# An antibody Fv against a MerR family regulator

The starting design is an antibody Fv set against a MerR family transcriptional regulator from Sphingobacteriales, possibly a single domain of it.

Target: MKTANLITASDFCLYHNVEHNFINLLQEAGLVEVSIINQTIFIPEKELQKLEKLTNLHQLDINVAGIEAITHLLNQVEKIQEDMRSLRNRLRLYENETE

Starting design: VH: DVQLQESGPSLVKPSQTLSLTCSVTGDSVTNDRWSWIRKFPGNRLEYMGYVSDNGATYYNPSLKSRISITRDTSKNQYYLDLNSVTTEDTATYYCANLDDGYWGQGTLVTVSA VL: DIVLTQSPATLSVTPGNSVSLSCRASQSVMDYLHWYQQKSHESPRLLIKAASERVSGIPSRFSGSGSGTDFTLSINSVETEDFGMYFCQQDFLLPQTFGGGTKLEIK

A model of the two together, with the target as the first chain:
């Protein structure tokens, strides 16, 4: 079934008490994707959860450049955590064998 | 065939939490969006929110401070919790998959002292 | 929120005659407008999706038209089982919203 479930950038900004330029800066940085119809910016529902998380960082007085850096660092931490799980799983196999 | 069935108490006292369960058969709650809608006396319908396939939620801003929608994928159920109810929350509550147009039969919940 | 205004509130018709039900949106919903039927003590039944697409199993006497802000549900040659409530619903913008309904009753 064809469903849009959009939120205008203006409504998002009103609800979350953020300036419209914040959305523009996020889009320019490639951190959020939006739909533009007749010069109105719409936020697809699939981007909503991510945009809310980025807004929470903004409300801690972190600017868009900082948010971009934090996102990059979080991706690196996630990769390290996955590597650690893999190494722990391999170590557990050796420990079981030596007992 | 997809079927949805609401269950829970029919009477709730003011200031308490209204809690409902939707049991889904014929499809998984990990597919699509699963919504709650209510119909007030006088036939006005209000969209309350959903839980999506990946567990993300959306809540109507009119209810966001009071509403919680969760799911249990092992039981194939999803839930509505509405906190701090008043008599204005008296309504028939429906669970639904609006993407495919499937609705439960609805359950009347009366909020009364 | 997008307000959907349905008219008339009540429509009395003799079986065999044709009717048209109106739904007007407070702003454009493009074609993301859907029609439901709800009979007494039953759950809503989806009739028309995306303004004009009849759902499988829905009789051909039901048809939908319109786009943007003005939408019409037409029932050609009303049958006795068609009496009940009819709602429009939009899912263009969140929160989704519903019309106030049109009651179709026997004249």
């Amino acid at each position: 079934m064809k469903t849009a479930n959009l939120i205008t950038a203006s409504d998002f900004c009103l609800y979350h008490n953020v300036e419209h330029n914040f959305i523009n800066l996020l889009q320019e940085a490639g951190l959020v994707e939006v739909s533009i119809i007749n010069q109105t910016i719409f936020i697809p529902e699939k981007e909503l959860q991510k945009l809310e998380k980025l807004t929470n960082l903004h409300q801690l007085d972190i600017n868009v450049a900082g948010i971009e850096a934090i996102t990059h660092l979080l991706n690196q931490v996630e990769k390290i955590q996955e590597d650690m799980r893999s190494l722990r799983n391999r170590l557990r196999l050796y420990e079981n064998e030596t007992e | 065939d997809v079927q949805l069935q609401e269950s829970g108490p029919s009477l709730v006292k003011p200031s308490q939490t209204l809690s409902l369960t939707c049991s889904v058969t014929g499809d998984s709650v990990t597919n699509d969006r699963w919504s709650w809608i209510r119909k007030f006396p006088g036939n006005r319908l209000e969209y309350m929110g959903y839980v999506s396939d990946n567990g993300a939620t959306y809540y109507n801003p009119s209810l966001k401070s009071r509403i919680s929608i969760t799911r249990d994928t092992s039981k194939n159920q999803y839930y509505l919790d509405l906190n701090s109810v008043t008599t204005e929350d008296t309504a028939t509550y429906y669970c639904a998959n609006l993407d495919d147009g499937y609705w439960g039969q609805g359950t009347l919940v009366t909020v009364s002292a | 929120d997008i307000v959907l205004t349905q008219s008339p509130a009540t429509l009395s018709v003799t079986p065999g005659n044709s009717v048209s039900l109106s739904c007007r949106a407070s702003q454009s919903v493009m074609d993301y407008l859907h029609w439901y039927q709800q009979k007494s003590h039953e759950s809503p039944r989806l009739l028309i999706k995306a303004a004009s697409e009849r759902v499988s199993g829905i009789p051909s006497r039901f048809s939908g038209s319109g786009s943007g802000t003005d939408f019409t549900l037409s029932i050609n040659s009303v049958e006795t089982e068609d009496f009940g409530m009819y709602f429009c619903q939009q899912d263009f913008l969140l929160p989704q919203t519903f019309g106030g309904g049109t009651k179709l009753e026997i004249k």

The structures are computed, and every effect described comes from a model's assessment of the interface, not from measurement. HC and LC mark the antibody's heavy and light chains, each numbered sequentially.

The light chain holds the target's N-terminal loop. In CDR-L3, LC Asp91, Phe92 and Leu94 make backbone hydrogen bonds along target Ala4 to Leu6. LC Tyr32 lies against target Lys2 to Ala4, and LC Asp31 forms a salt bridge with that lysine. HC Arg33 and Tyr50 meet Glu45 on a target helix, while HC Pro61 and Lys64 touch target Tyr15.

## LC L93I

The first candidate, LC L93I, is predicted to bind more weakly than the start. Leucine rests against target Leu6, Thr8 and Phe42, whereas isoleucine keeps only Phe42, and LC Phe92 loses its own contact with that ring. Branching nearer the backbone probably fits this surface less well. The start remains the baseline.

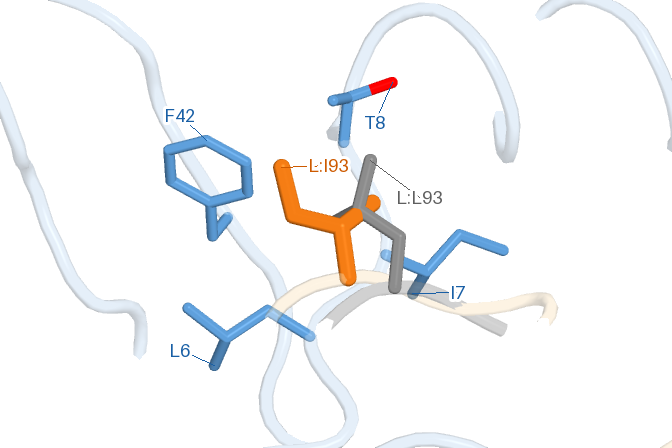
LC L93I beside target Leu6, Thr8 and Phe42, with the old side chain gray, the new one orange and target residues blue. Only one of the repeated predictions is pictured each time, with dashes for its possible hydrogen bonds; the text follows the consensus of the predictions, so the two can differ.

## LC F92Y + LC L94D

With LC F92Y + LC L94D, predicted affinity falls sharply. LC Phe92 covered target Leu6 and Phe42, and LC Leu94 lay against target Asn5 and Ile7, but the candidate cannot be placed reliably. Polar groups may be costly among these largely hydrophobic contacts, though either mutation could be responsible.

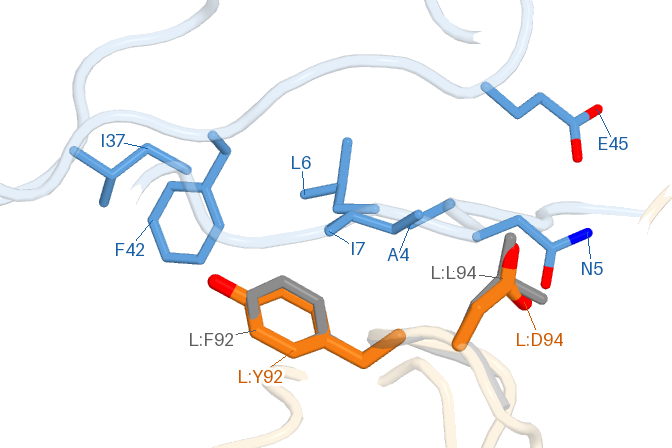
LC F92Y + LC L94D laid onto the baseline pose, near target Leu6, Ile7 and Phe42.

## HC L98W

HC L98W ranks far lower. The leucine only grazed target Met1, and tryptophan yields no dependable pose. So slight a contact does not explain the loss, although the indole may simply lack room.

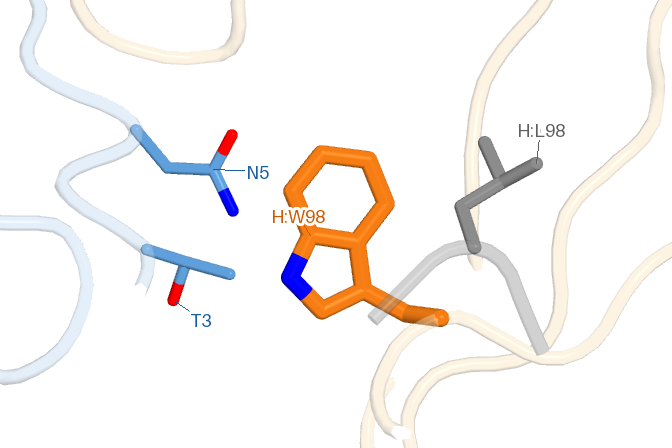
HC L98W with target Thr3 and Asn5.

## HC R33I + HC D99E

Computed binding goes down steeply with HC R33I + HC D99E, and the docking becomes uncertain. Isoleucine cannot replace the salt bridge from HC Arg33 to target Glu45, while HC Asp99 only brushed target Met1 and Thr3. The missing charge is the likelier cause, but is not isolated here.

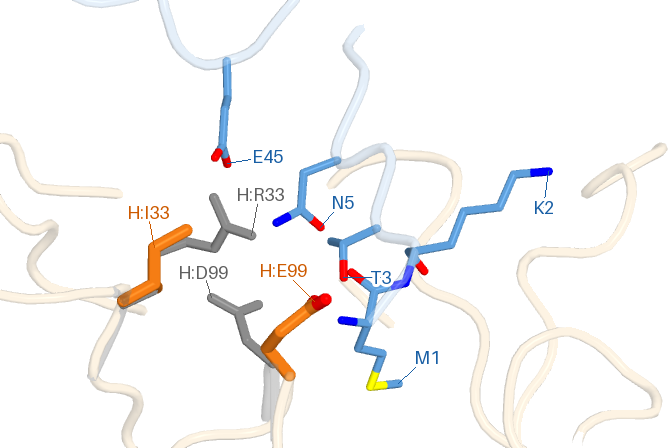
HC R33I + HC D99E laid onto the baseline pose, near target Met1, Thr3 and Glu45.

## HC A56Y + HC D99E

HC A56Y + HC D99E is predicted to bind more tightly. HC Ala56 scarcely reached target Gln49; tyrosine lies across Leu48, Gln49 and Glu52 of the target helix and hydrogen-bonds to Glu52. HC Glu99 stays as peripheral as the aspartate was. Packing is lost between HC Lys64 and target Tyr15, and between LC Leu46 and target Met1. The added helix coverage plausibly outweighs this, but neither mutation is tested alone. Both enter the baseline.

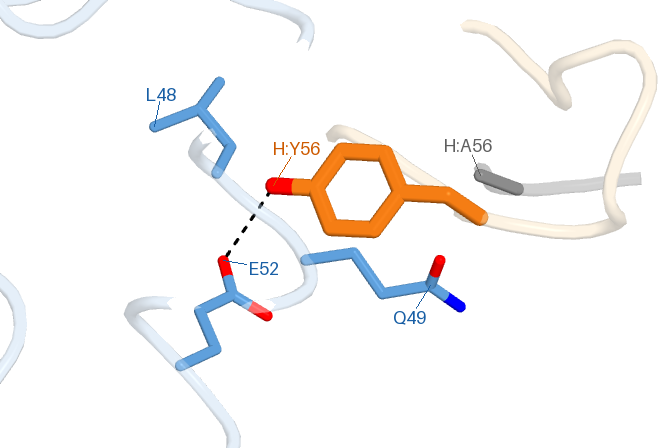
HC A56Y with target Leu48, Gln49 and Glu52.

## HC E99Q + LC L94P

The pair HC E99Q + LC L94P is predicted to be strongly deleterious, and no convincing complex emerges. LC Leu94 shared a backbone hydrogen bond with target Leu6, which proline, having no amide hydrogen, could disrupt. Removing the charge near target Met1 and Thr3 may also contribute.

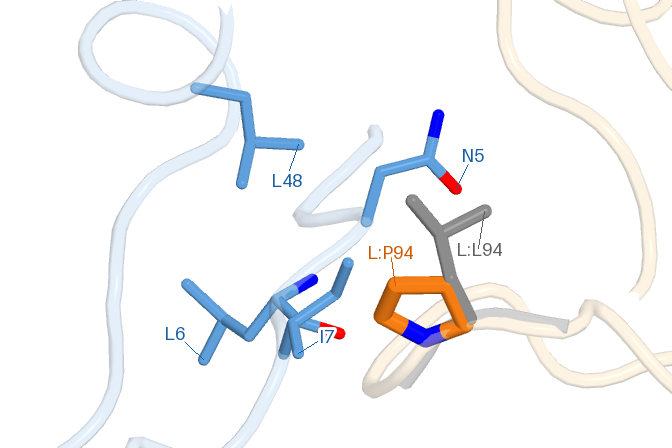
LC L94P laid onto the baseline pose, beside target Asn5, Leu6 and Ile7.

## LC Y32L + LC F92Q

Predicted affinity drops far below the baseline with LC Y32L + LC F92Q. The original rings lay along the target loop, tyrosine at Lys2 to Ala4 and phenylalanine at Leu6. Without them the pose is unresolved, perhaps because the loop needs their broad surfaces.

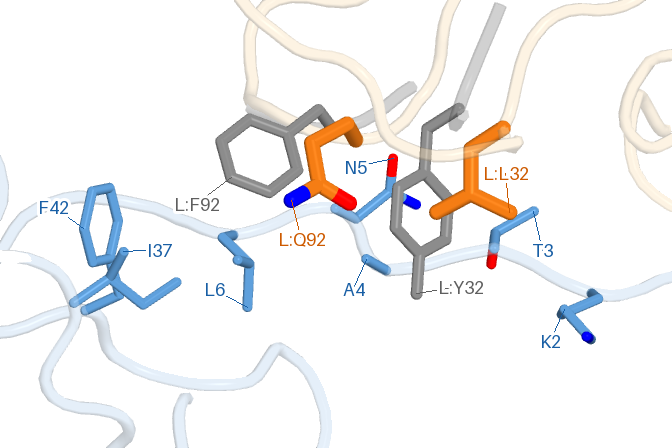
LC Y32L + LC F92Q with target Lys2 to Leu6 and Phe42.

## HC R33K + LC F92Y

HC R33K + LC F92Y ranks much lower, with no trustworthy placement. Lysine keeps the charge facing target Glu45 but changes its reach and geometry, and tyrosine adds a hydroxyl near target Leu6. Both candidates carrying LC F92Y have fared badly, which casts suspicion on it without isolating it.

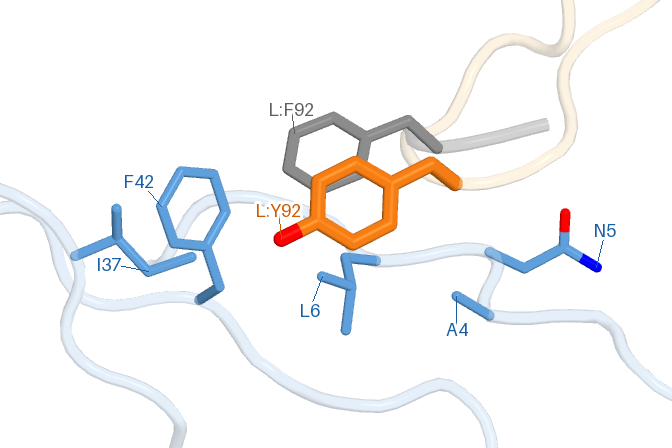
LC F92Y near target Leu6, Ile37 and Phe42.

## LC D91S

With LC D91S, predicted affinity rises. Serine preserves the packing against target Thr3 and the backbone bonds to Ala4 and Asn5, but trades aspartate's hydrogen bond to Thr3 for one to the Lys2 backbone. HC Glu99 now bonds to target Thr3, LC His34 bonds to the target Lys2 backbone, and LC Asp31 packs against that lysine. A small, neutral side chain seems to let the loop settle among its neighbours. This candidate becomes the baseline.

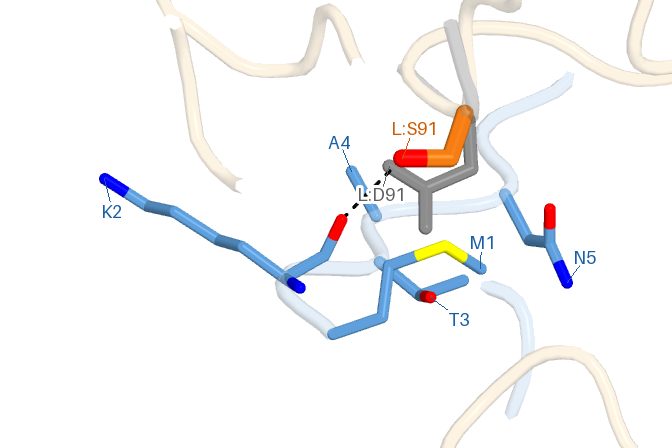
LC D91S with target Met1 to Asn5.

## LC Y32T + LC L94F

LC Y32T + LC L94F is predicted to bind much more weakly, and its position on the target is unclear. Threonine offers target Lys2 to Ala4 less surface than tyrosine did, while phenylalanine may crowd target Asn5 and Ile7. Their effects cannot be separated.

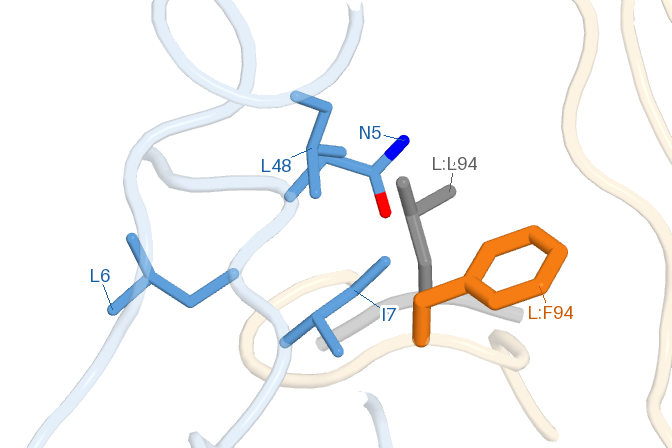
LC L94F with target Asn5, Ile7 and Leu48.

## HC Y58E

Computed binding goes down markedly with HC Y58E. The tyrosine only skimmed target Ile7, but glutamate puts a negative charge close to target Glu52, and HC Tyr56 loses its packing on that residue. Repulsion is the likely explanation, showing how a peripheral position can disturb a neighbouring contact.

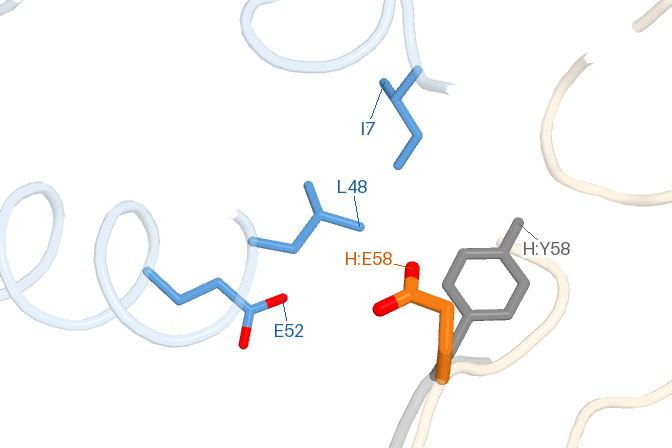
HC Y58E with target Ile7, Leu48 and Glu52.

## LC Y32E

LC Y32E causes a large fall in predicted affinity. Glutamate still touches target Thr3 and Ala4 and gains a hydrogen bond to the Ala4 backbone, but no longer packs against Lys2. That target lysine also loses its salt bridge and packing with LC Asp31 and its backbone bond with LC His34. The tyrosine apparently helps organize this whole network.

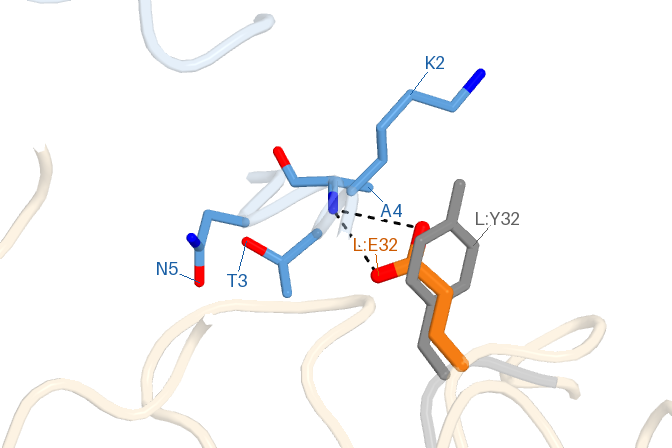
LC Y32E with target Lys2 to Asn5.

## LC Y32W + LC L94Y

The candidate LC Y32W + LC L94Y ranks far below the baseline and gives no reliable structure. Both mutations enlarge side chains that already touched the target loop, at Lys2 to Ala4 and at Asn5 and Ile7 respectively. Crowding at either site is plausible.

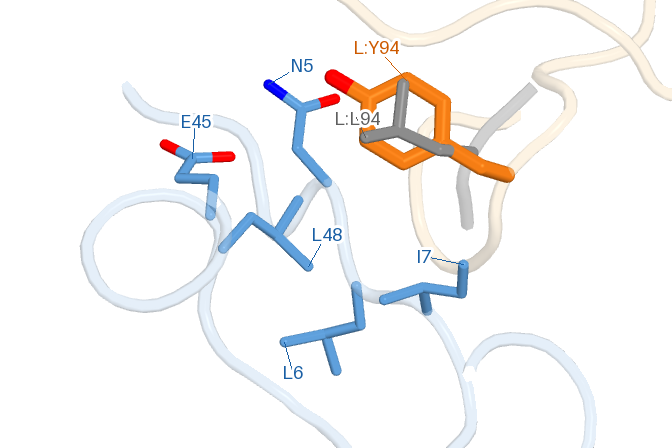
LC L94Y with target Asn5, Ile7, Glu45 and Leu48.

## LC Y32R

LC Y32R is predicted to be highly deleterious. Tyrosine's packing along target Lys2 to Ala4 gives way to an undetermined pose. Arginine might repel the lysine, but glutamate also fared badly, so loss of the ring's fit is the better common explanation.

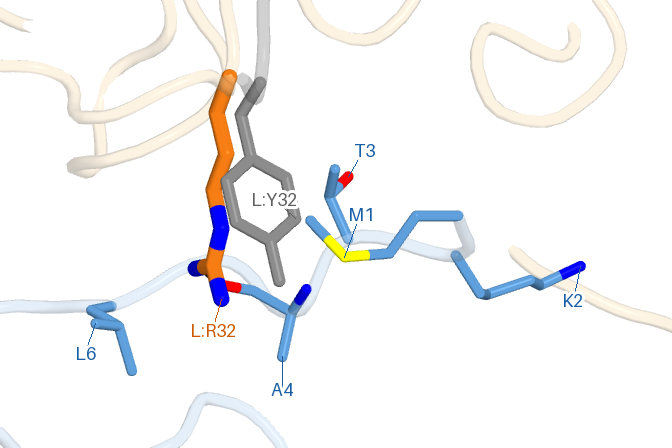
LC Y32R with target Met1 to Ala4 and Leu6.

## HC R33N

Predicted affinity falls with HC R33N. Asparagine hydrogen-bonds to target Glu45 but gives up arginine's salt bridge and packing. HC Tyr58 gains contact with target Ile7, apparently too little to compensate.

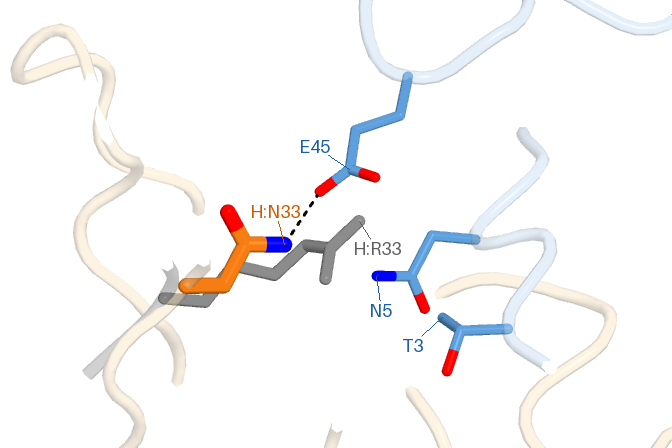
HC R33N with target Thr3, Asn5 and Glu45.

## LC Q89Y + LC S91Y

With LC Q89Y + LC S91Y, computed binding goes far down. LC Gln89 hardly reached target Met1, and its replacement makes no consistent contact. LC Tyr91 keeps the backbone bond to target Asn5 but loses serine's contacts with Lys2 to Ala4. HC Glu99 also loses its bonds to target Met1 and Thr3. Added bulk from either ring may displace the N-terminus.

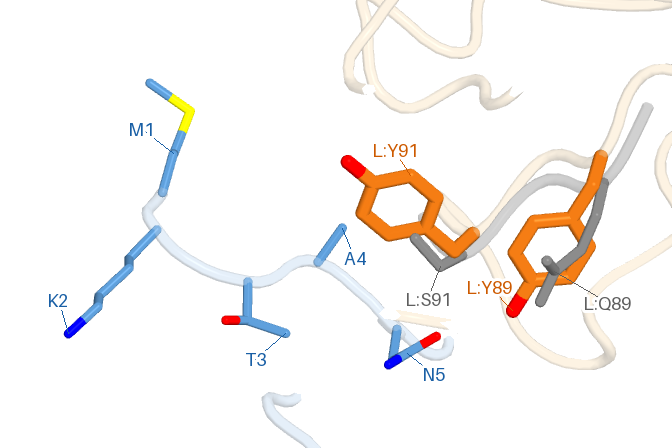
LC Q89Y + LC S91Y with target Met1 to Asn5.

## The best design: HC A56Y + HC D99E + LC D91S

Final sequence: VH: DVQLQESGPSLVKPSQTLSLTCSVTGDSVTNDRWSWIRKFPGNRLEYMGYVSDNGYTYYNPSLKSRISITRDTSKNQYYLDLNSVTTEDTATYYCANLEDGYWGQGTLVTVSA VL: DIVLTQSPATLSVTPGNSVSLSCRASQSVMDYLHWYQQKSHESPRLLIKAASERVSGIPSRFSGSGSGTDFTLSINSVETEDFGMYFCQQSFLLPQTFGGGTKLEIK

This design ranks far higher than the start, and its interface is predicted with moderate confidence.

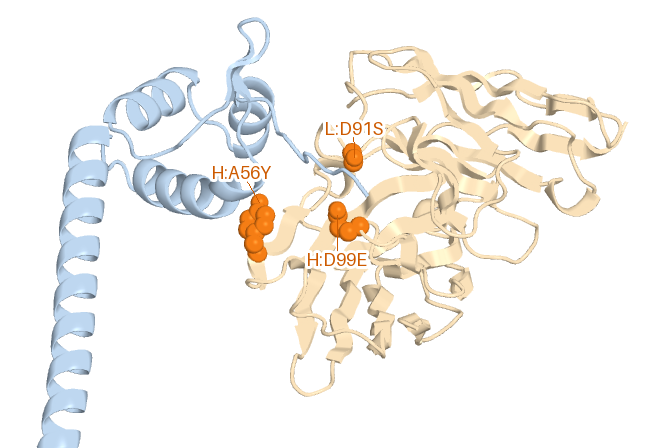
The whole final complex, with the target pale blue, the binder pale orange and side chains that differ from the start as orange spheres.

## What this target wants

The predictions favor a close fit to the target's N-terminal loop, built on backbone hydrogen bonds from CDR-L3. They prefer a small, polar serine at LC 91, tyrosine at LC 32, and the hydrophobic run of LC Phe92, Leu93 and Leu94, although LC 92 and 94 were changed only in pairs. With the serine present, HC Glu99 also bonds to the loop.

At the target helix, they favor a long, positive arginine at HC 33 against Glu45 and, alongside HC Glu99, a tyrosine at HC 56 across target Leu48, Gln49 and Glu52.

They argue against charged replacements at LC 32, an acid at HC 58, isoleucine at LC 93 and tryptophan at HC 98. Less directly, they disfavor large rings at LC 89 and 91, and proline, charge or extra bulk at LC 94.